The target is tRNA pseudouridine synthase C from Gammaproteobacteria, possibly a single domain of it.

Target sequence: MLEILYQDPWLVAVNKPAGWLVHRSWLDRDEKVVVMQTVRDQIGQHVFTAHRLDRPTSGVLLMGLSSEAGRRLAQQFRAAPHP

Starting nanobody binder, numbered sequentially along the chain: EVQLQASGGGLVQAGGSLRLSCAASGRTSNILLSAWFRQAPGKEREFVTAILPSTGVASYTDSVKGRFTISRDNAKNTVYLEMNSLKPEDTAVYYCATLVPLPGGNPSEFGYTLYWGQGTQVTVSS

The predicted pose of the binder on its target:
């Protein structure tokens, strides 16, 4: 169970525990503590990466509730600092 | 439309402290997330810290954990970055950013915009 800090139609924010992977790759397919999978099971819908926290890092993590939301959020985090 | 004003940078010796401020004005209701990024000369901009103002829950990049603290004053729509035990490697322009919902958004379309401040220079001498 992960703490859900905020949710609306576009995104969800969770309090990521230290040591949890954000998503499982084929290299990590045996890992049991995966944020995206746990959140999907908790809220009953798919979630999509927007940014990553390293495995040891904890705290607020945003994920999109659609592939478009995840992509647009990730794009904005990578954008240049000035309009 | 949101405007962000970052301030509080300066020159400090290694081991010193600084406090940065990021004040938001304009259409600031329902700020979801506020964050600090930094960009050192010749490097790409990197994430430093973020906070959800509604809960106060924060996250930090590994290199600043234990030394930097983000906090908020919701009444002023302002976030702060307390920087302690500063190292020359922390030298950068620090940018604040806020994620703000767009009113009346269609559920099938992404309804958030990230706004950026101008940045404030932090220089840490050895």
């Amino acid at each position: 169970m992960l703490e859900i800090l905020y949710q609306d139609p576009w995104l969800v924010a969770v309090n990521k525990p230290a040591g949890w992977l954000v998503h499982r790759s084929w290299l990590d397919r045996d890992e049991k503590v995966v944020v995206m999978q746990t959140v999907r099971d908790q809220i009953g819908q798919h979630v999509f990466t927007a940014h990553r926290l390293d495995r040891p890092t904890s705290g607020v993590l945003l994920m999109g509730l659609s592939s478009e939301a995840g992509r647009r959020l990730a794009q904005q985090f990578r954008a240049a600092p000035h309009p | 439309e949101v405007q962000l004003q970052a301030s509080g940078g300066g020159l400090v010796q290694a081991g010193g402290s600084l406090r940065l401020s990021c004040a938001a004005s304009g259409r600031t209701s329902n700020i979801l997330l506020s964050a600090w990024f930094r960009q050192a000369p010749g490097k790409e901009r990197e994430f430093v810290t973020a906070i959800l103002p509604s809960t106060g829950v924060a996250s930090y990049t590994d290199s600043v954990k234990g030394r930097f603290t983000i906090s908020r004053d919701n009444a002023k729509n302002t976030v702060y970055l307390e920087m302690n035990s500063l190292k020359p490697e922390d030298t950068a322009v620090y940018y604040c950013a806020t994620l703000v919902p767009l009113p009346g958004g269609n559920p099938s379309e992404f309804g958030y915009t990230l706004y950026w401040g101008q940045g404030t220079q932090v220089t840490v001498s050895s």

All structures and binding effects here were computed rather than measured, and could be mistaken.

The first design carried Phe110→Tyr in the binder's CDR3, where phenylalanine packed against target Trp10, Leu11, Ala69, Arg72 and Leu73. The variant's predicted grip on the target neither tightened nor loosened, so the starting design remained the baseline. Tyrosine gained a hydrogen bond to target Gln76 but left Trp10 and Leu11, probably an even trade.

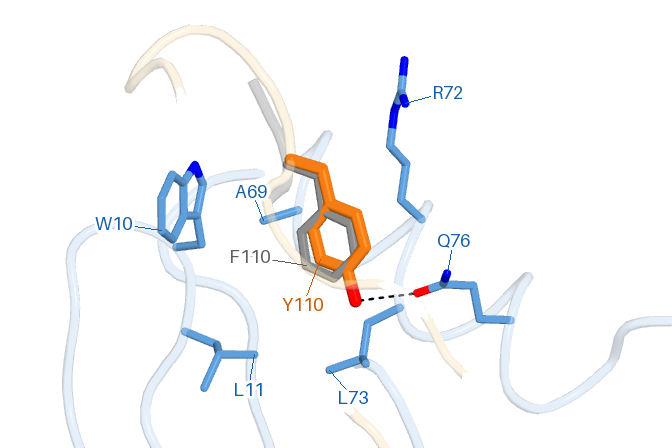
Phe110→Tyr beside target Trp10, Leu11, Ala69, Arg72, Leu73 and Gln76, with the old side chain gray, the new one orange and target residues blue. Here and below, any dashes link polar atoms that lie close in one sampled model; the text follows the consensus of the predictions, so the two can differ.

Leu33→Lys in CDR1 was paired with Thr113→Gly in CDR3. The leucine had rested on target Leu62, while the threonine only grazed target Gln76. The prediction: a far worse binder. No reliable bound structure emerged. A charge against a hydrophobic surface may have been costly, though glycine could also have loosened CDR3.

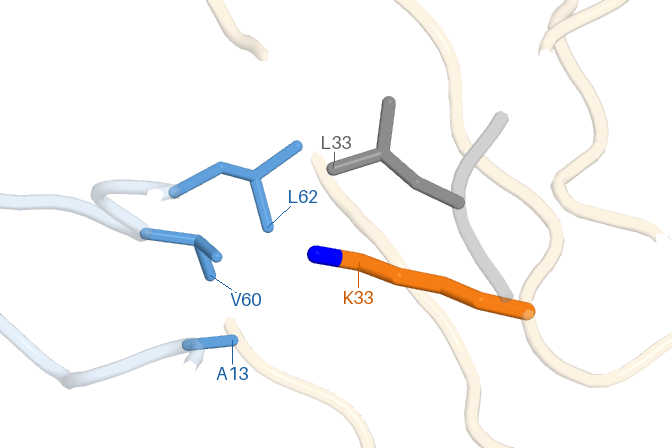
Leu33→Lys near target Ala13, Val60 and Leu62.

Leu33→Tyr changed the same neighbor of target Leu62 on its own. As far as predicted binding went, the mutation was beneficial, and this design became the baseline. Tyrosine kept Leu62 and also reached target Val60 and Phe77, so its ring probably covered this hydrophobic patch more fully.

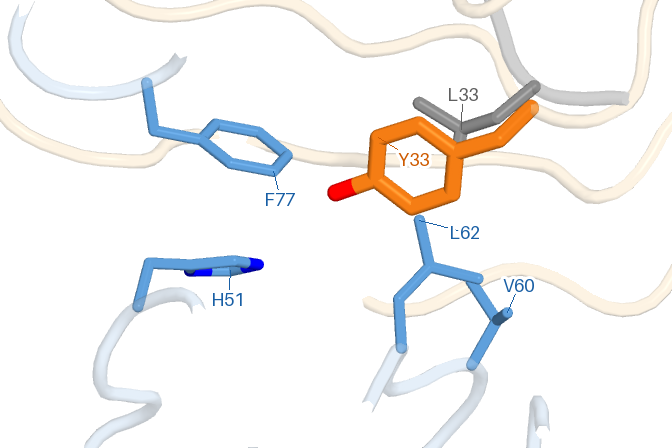
Leu33→Tyr near target His51, Val60, Leu62 and Phe77.

Ile31→Thr and Tyr33→Leu altered a CDR1 residue with no lasting target contact and the ring lying on target Val60, Leu62 and Phe77. Modelled binding strength seemed lower than for the baseline. Thr31 stayed off the target, and Leu33 held Val60 and Leu62 but missed Phe77. Given the previous design, losing the ring was the likelier cause.

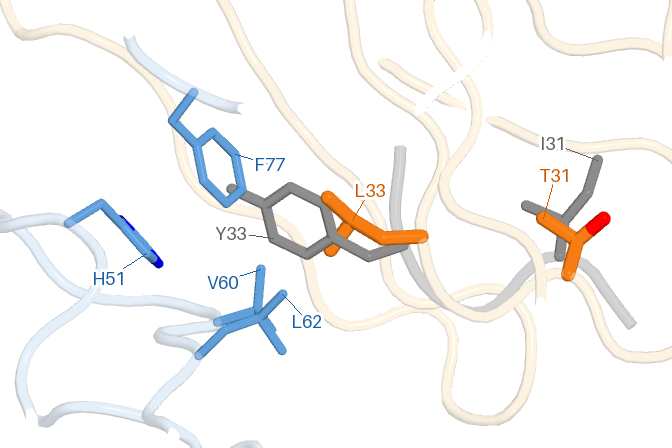
Tyr33→Leu and Ile31→Thr with target His51, Val60, Leu62 and Phe77.

Thr113→Gln lengthened the side chain that grazed target Gln76. Against the baseline, it was predicted to leave binding essentially unchanged. Glutamine formed a hydrogen bond to Gln76, but such a bond may do little more than replace one with water.

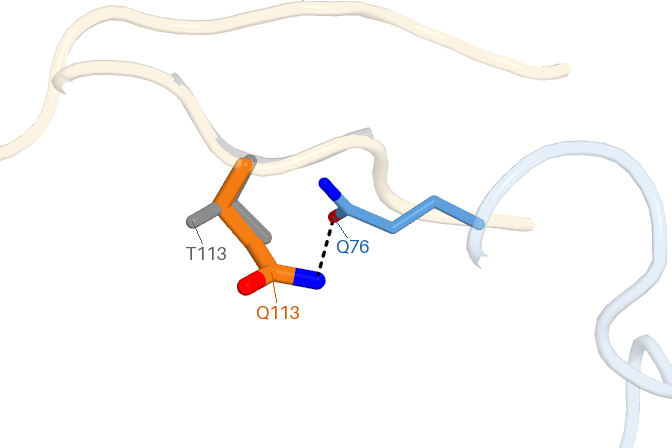
Thr113→Gln beside target Gln76.

Val57→Tyr in CDR2 came with Pro107→Lys in CDR3. The valine had packed against target Leu5, and the proline had brushed target Trp10. The variant's computed grip was about as firm as the baseline's. Tyr57 kept Leu5, reached target Val60 and hydrogen-bonded to target Asn15, while Lys107 remained marginal. Lost packing elsewhere, including binder Leu52 on target Ala13, may have offset the gains.

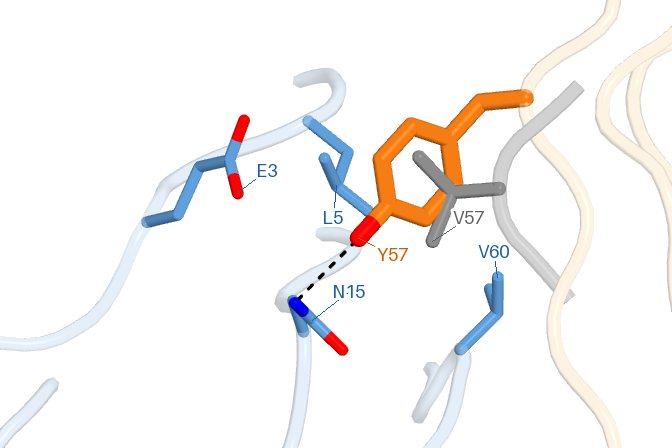
Val57→Tyr near target Glu3, Leu5, Asn15 and Val60.

Gly105→Ser changed a CDR3 position that made no consistent contact with the target. The computed result: no real change in binding. Serine also stayed clear of the target, and the loop apparently tolerated a small side chain there.

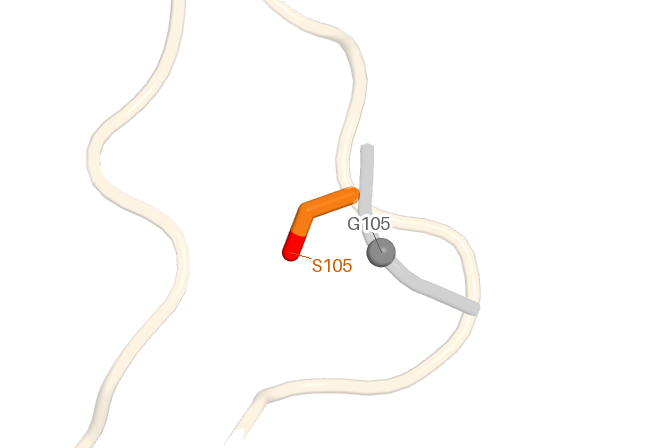
Gly105→Ser, with no target residue close enough to show.

Tyr112→Val removed a CDR3 ring that hydrogen-bonded to target Tyr6 and Asp8 and packed against Asp8, Trp10 and Leu11. For predicted binding, the mutation was neutral, and Tyr112 stayed. Valine kept only the Leu11 packing and made a backbone hydrogen bond to target Gln76. The contacts did not explain why losing so much cost so little.

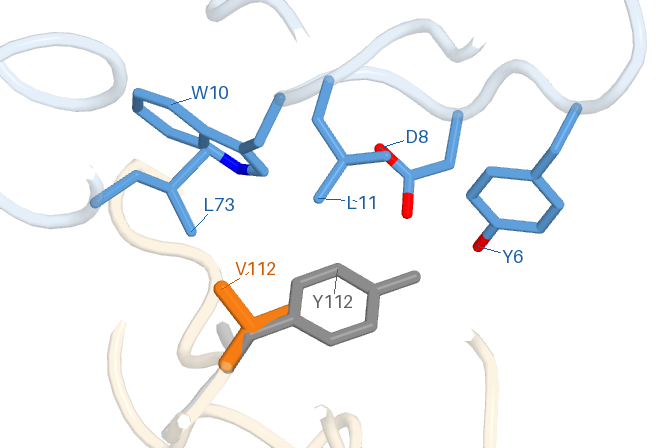
Tyr112→Val near target Tyr6, Asp8, Trp10, Leu11 and Leu73.

Ala58→Asn and Pro107→Val replaced residues that lightly touched the target, the alanine at Ser58, Gly59 and Val60 and the proline at Trp10. Predicted binding strength seemed level with the baseline. Asn58 merely skimmed Val60, while Val107 settled against Trp10. That gain may have been cancelled as binder Leu52 left target Ala13 and binder Phe110 left target Leu11.

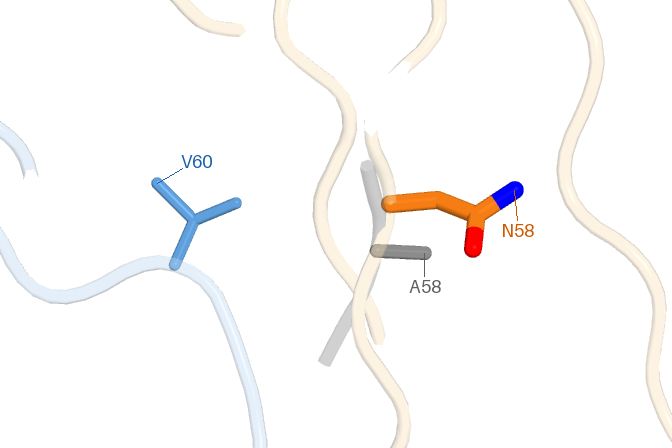
Ala58→Asn beside target Val60.

Tyr33→Thr put a small polar residue in place of the ring on target Val60, Leu62 and Phe77. Against the baseline, it was predicted to make a much poorer binder. The complex could no longer be modelled with confidence. Threonine was probably too short and polar for the patch, and as the only mutation it showed how much depended on this position.

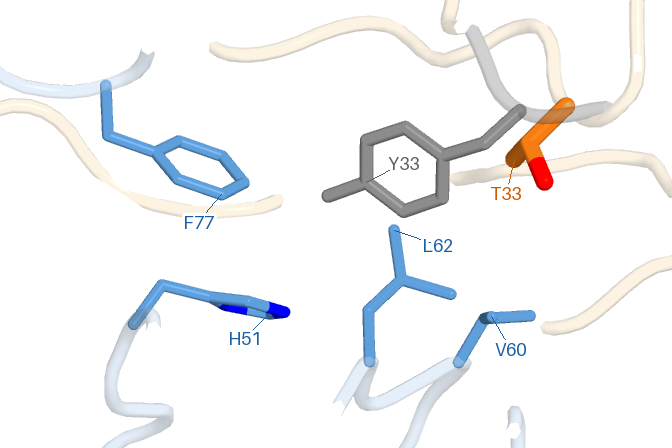
Tyr33→Thr near target His51, Val60, Leu62 and Phe77.

Tyr33→Phe took the hydroxyl off that ring, while Ser59→Lys replaced a CDR2 serine that lay against target Gly59 and Val60 and hydrogen-bonded to the Val60 backbone. The modelled grip neither strengthened nor weakened. The binder shifted, putting Phe33 on target Tyr6, Ala13 and Leu62. Lys59 gave up the backbone bond, formed a salt bridge with target Glu3 and packed against Leu5, Asn15 and Val60. One set of contacts had apparently been exchanged for a comparable one.

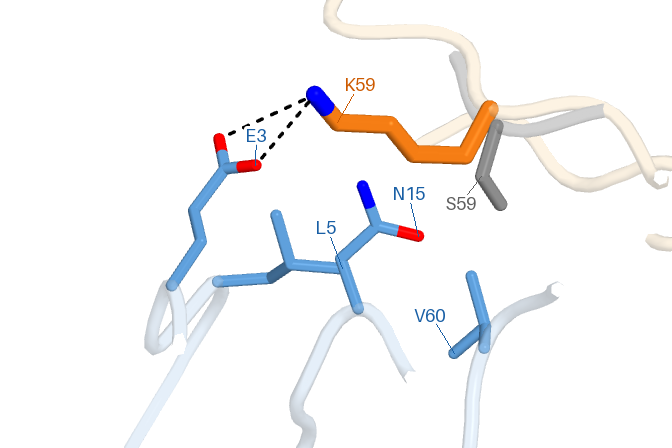
Ser59→Lys near target Glu3, Leu5, Asn15 and Val60, with the old binder laid onto the new pose.

Leu114→Phe enlarged a CDR3 residue that packed against target Gln76 and Phe77 and made a backbone hydrogen bond to Gln76. The prediction: much the same binding. Phenylalanine kept these contacts, but binder Trp116 lost its hold on the same residues, so the larger ring may simply have displaced a neighbor.

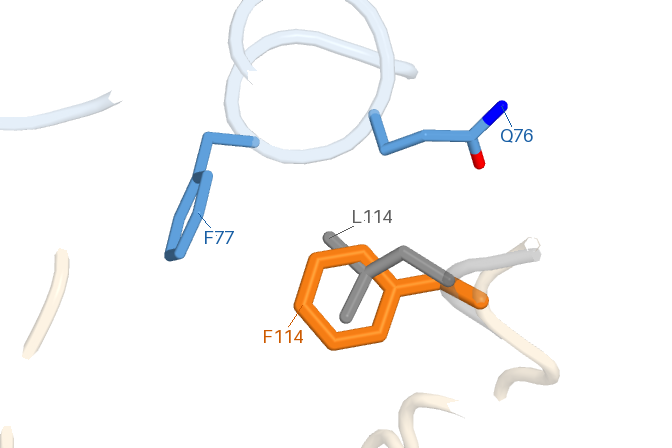
Leu114→Phe beside target Gln76 and Phe77.

Phe110→Tyr returned alongside Gly111→Pro. The phenylalanine had sat among target Trp10, Leu11, Ala69, Arg72 and Leu73, and the glycine had hardly touched Trp10. As far as computed binding went, the pair was beneficial, and it was carried into the baseline. Tyr110 packed against Trp10, Ala69 and Arg72 and hydrogen-bonded to target Gln76. Pro111 lay against Trp10 and may also have stiffened the loop. Tyr110 alone had been neutral in the starting design, which pointed to the proline or the combination, though proline was never tried alone.

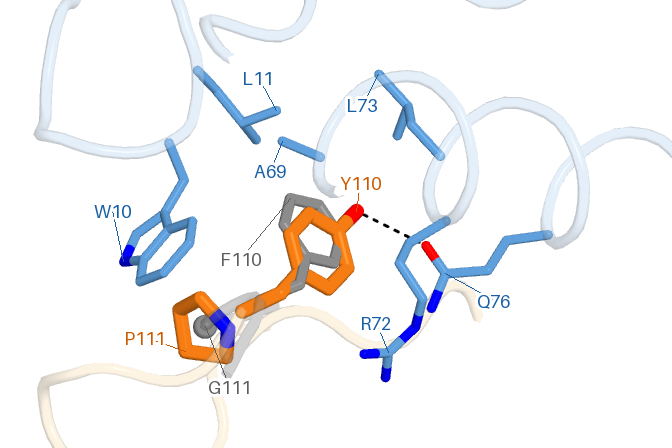
Phe110→Tyr and Gly111→Pro near target Trp10, Leu11, Ala69, Arg72, Leu73 and Gln76.

Pro101→Lys and Thr113→Gln changed a CDR3 proline with no stable target contact and the threonine at the edge of target Gln76. Predicted binding strength seemed higher than for the baseline, and both mutations were kept. Lys101 formed a salt bridge with target Asp8, while Gln113 only brushed Gln76. Binder Tyr33 also reached target Leu53, and binder Glu44 paired with target Arg52. Because Thr113→Gln had been neutral earlier, the lysine was the likelier contributor, although it was not tested separately.

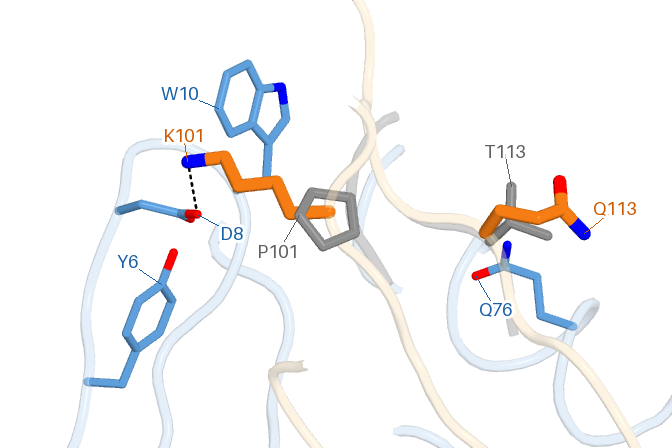
Pro101→Lys and Thr113→Gln near target Tyr6, Asp8, Trp10 and Gln76.

Tyr33→Pro and Tyr110→Pro removed rings from separate patches. Tyr33 had covered target Leu53, Val60, Leu62 and Phe77, while Tyr110 had packed against target Trp10, Ala69, Arg72 and Gln76 and hydrogen-bonded to the last. Against the baseline, the pair was expected to give a far poorer binder. Pro33 touched only Leu62, and Pro110 lost Gln76. The shrunken contact at 33 fitted the threonine result, but either proline could also have distorted its loop.

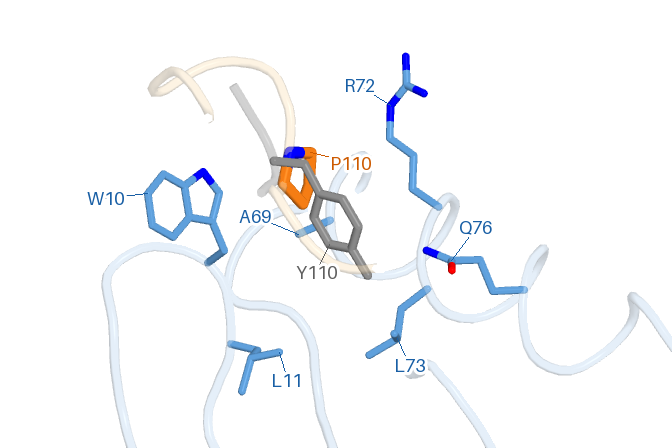
Tyr110→Pro near target Trp10, Leu11, Ala69, Arg72, Leu73 and Gln76.

Pro103→Gly changed a CDR3 residue that did not steadily meet the target. The variant's predicted grip held about even. Glycine made no lasting contact either, and packing shifted elsewhere. The salt bridge from binder Glu44 to target Arg52 disappeared without evident cost, suggesting it was dispensable.

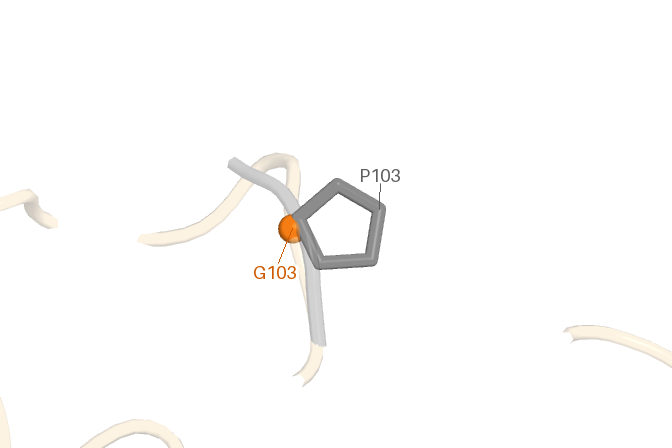
Pro103→Gly, with no target residue near enough to draw.

Val57→Arg and Pro111→Leu replaced the valine on target Leu5 and Val60 and the proline on target Trp10. The modelled outcome: a worse binder. Arg57 kept Leu5 and gained a salt bridge to target Glu3 but left Val60, while Leu111 fell away from the target. Losing the proline's packing and rigidity was a plausible cause, though the arginine could have contributed.

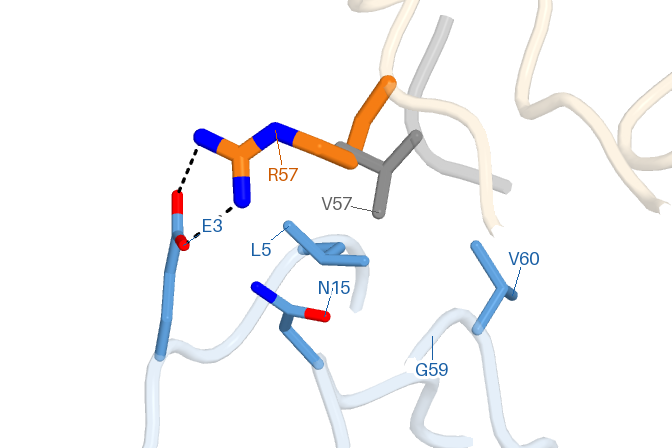
Val57→Arg near target Glu3, Leu5, Asn15, Gly59 and Val60.

Ala50→Phe in CDR2 came with Tyr112→His. The alanine had just touched target Val60. The tyrosine had hydrogen-bonded to target Tyr6 and Asp8, packed against Asp8 and Leu11, and bound Gln76 through its backbone. For predicted binding, the pair was strongly detrimental. Phe50 packed against target His51, and His112 lost Tyr6 but kept Leu11 and the bonds to Asp8 and Gln76. Since valine had been tolerated at 112, crowding by Phe50 was the stronger suspect, though neither mutation was isolated.

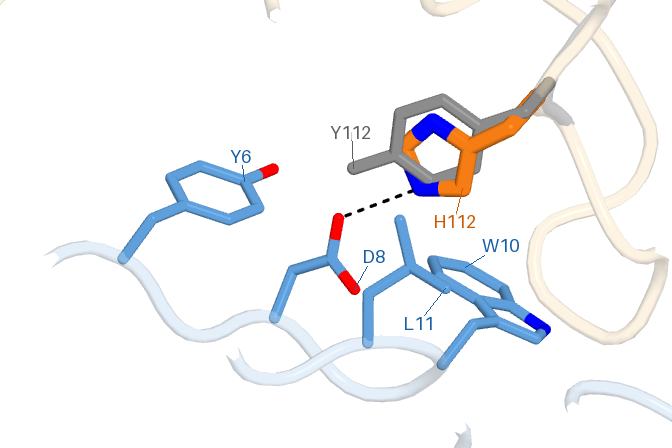
Tyr112→His near target Tyr6, Asp8, Trp10 and Leu11.

The best design overall carried Leu33→Tyr, Pro101→Lys, Phe110→Tyr, Gly111→Pro and Thr113→Gln. It had a confidently modelled interface and was predicted to bind far better than the starting nanobody.

Final sequence: EVQLQASGGGLVQAGGSLRLSCAASGRTSNILYSAWFRQAPGKEREFVTAILPSTGVASYTDSVKGRFTISRDNAKNTVYLEMNSLKPEDTAVYYCATLVKLPGGNPSEYPYQLYWGQGTQVTVSS

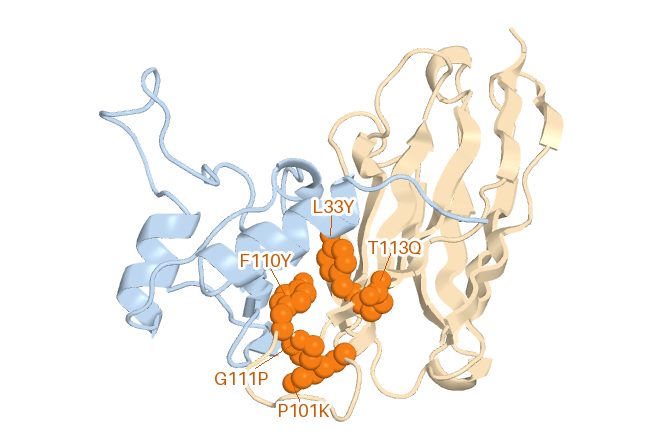
The final complex, with the target pale blue, the binder pale orange and side chains that differ from the start as orange spheres.

The predictions most clearly favored a large, ring-bearing side chain at binder position 33, covering target Leu53, Val60, Leu62 and Phe77. Tyrosine outdid leucine, and phenylalanine was tolerated alongside Lys59. In CDR3, they favored Tyr110 with Pro111 against target Trp10 and the helix bearing Ala69, Arg72 and Gln76, and probably a positive charge at 101 facing target Asp8. Binder Leu52 and Val57 supplied hydrophobic packing on target Leu5 and Val60, as did binder Leu114 and Trp116 on target Phe77, and extra bulk at 57 or 114 brought no evident gain.

The predictions argued against threonine at 33 and, less directly, against lysine or proline there, a bulky residue at 50, and replacing Pro111. Changes at 103, 105 and 107 made little difference, and neither an added hydrogen bond to target Gln76 nor a salt bridge to target Glu3 ensured better predicted binding.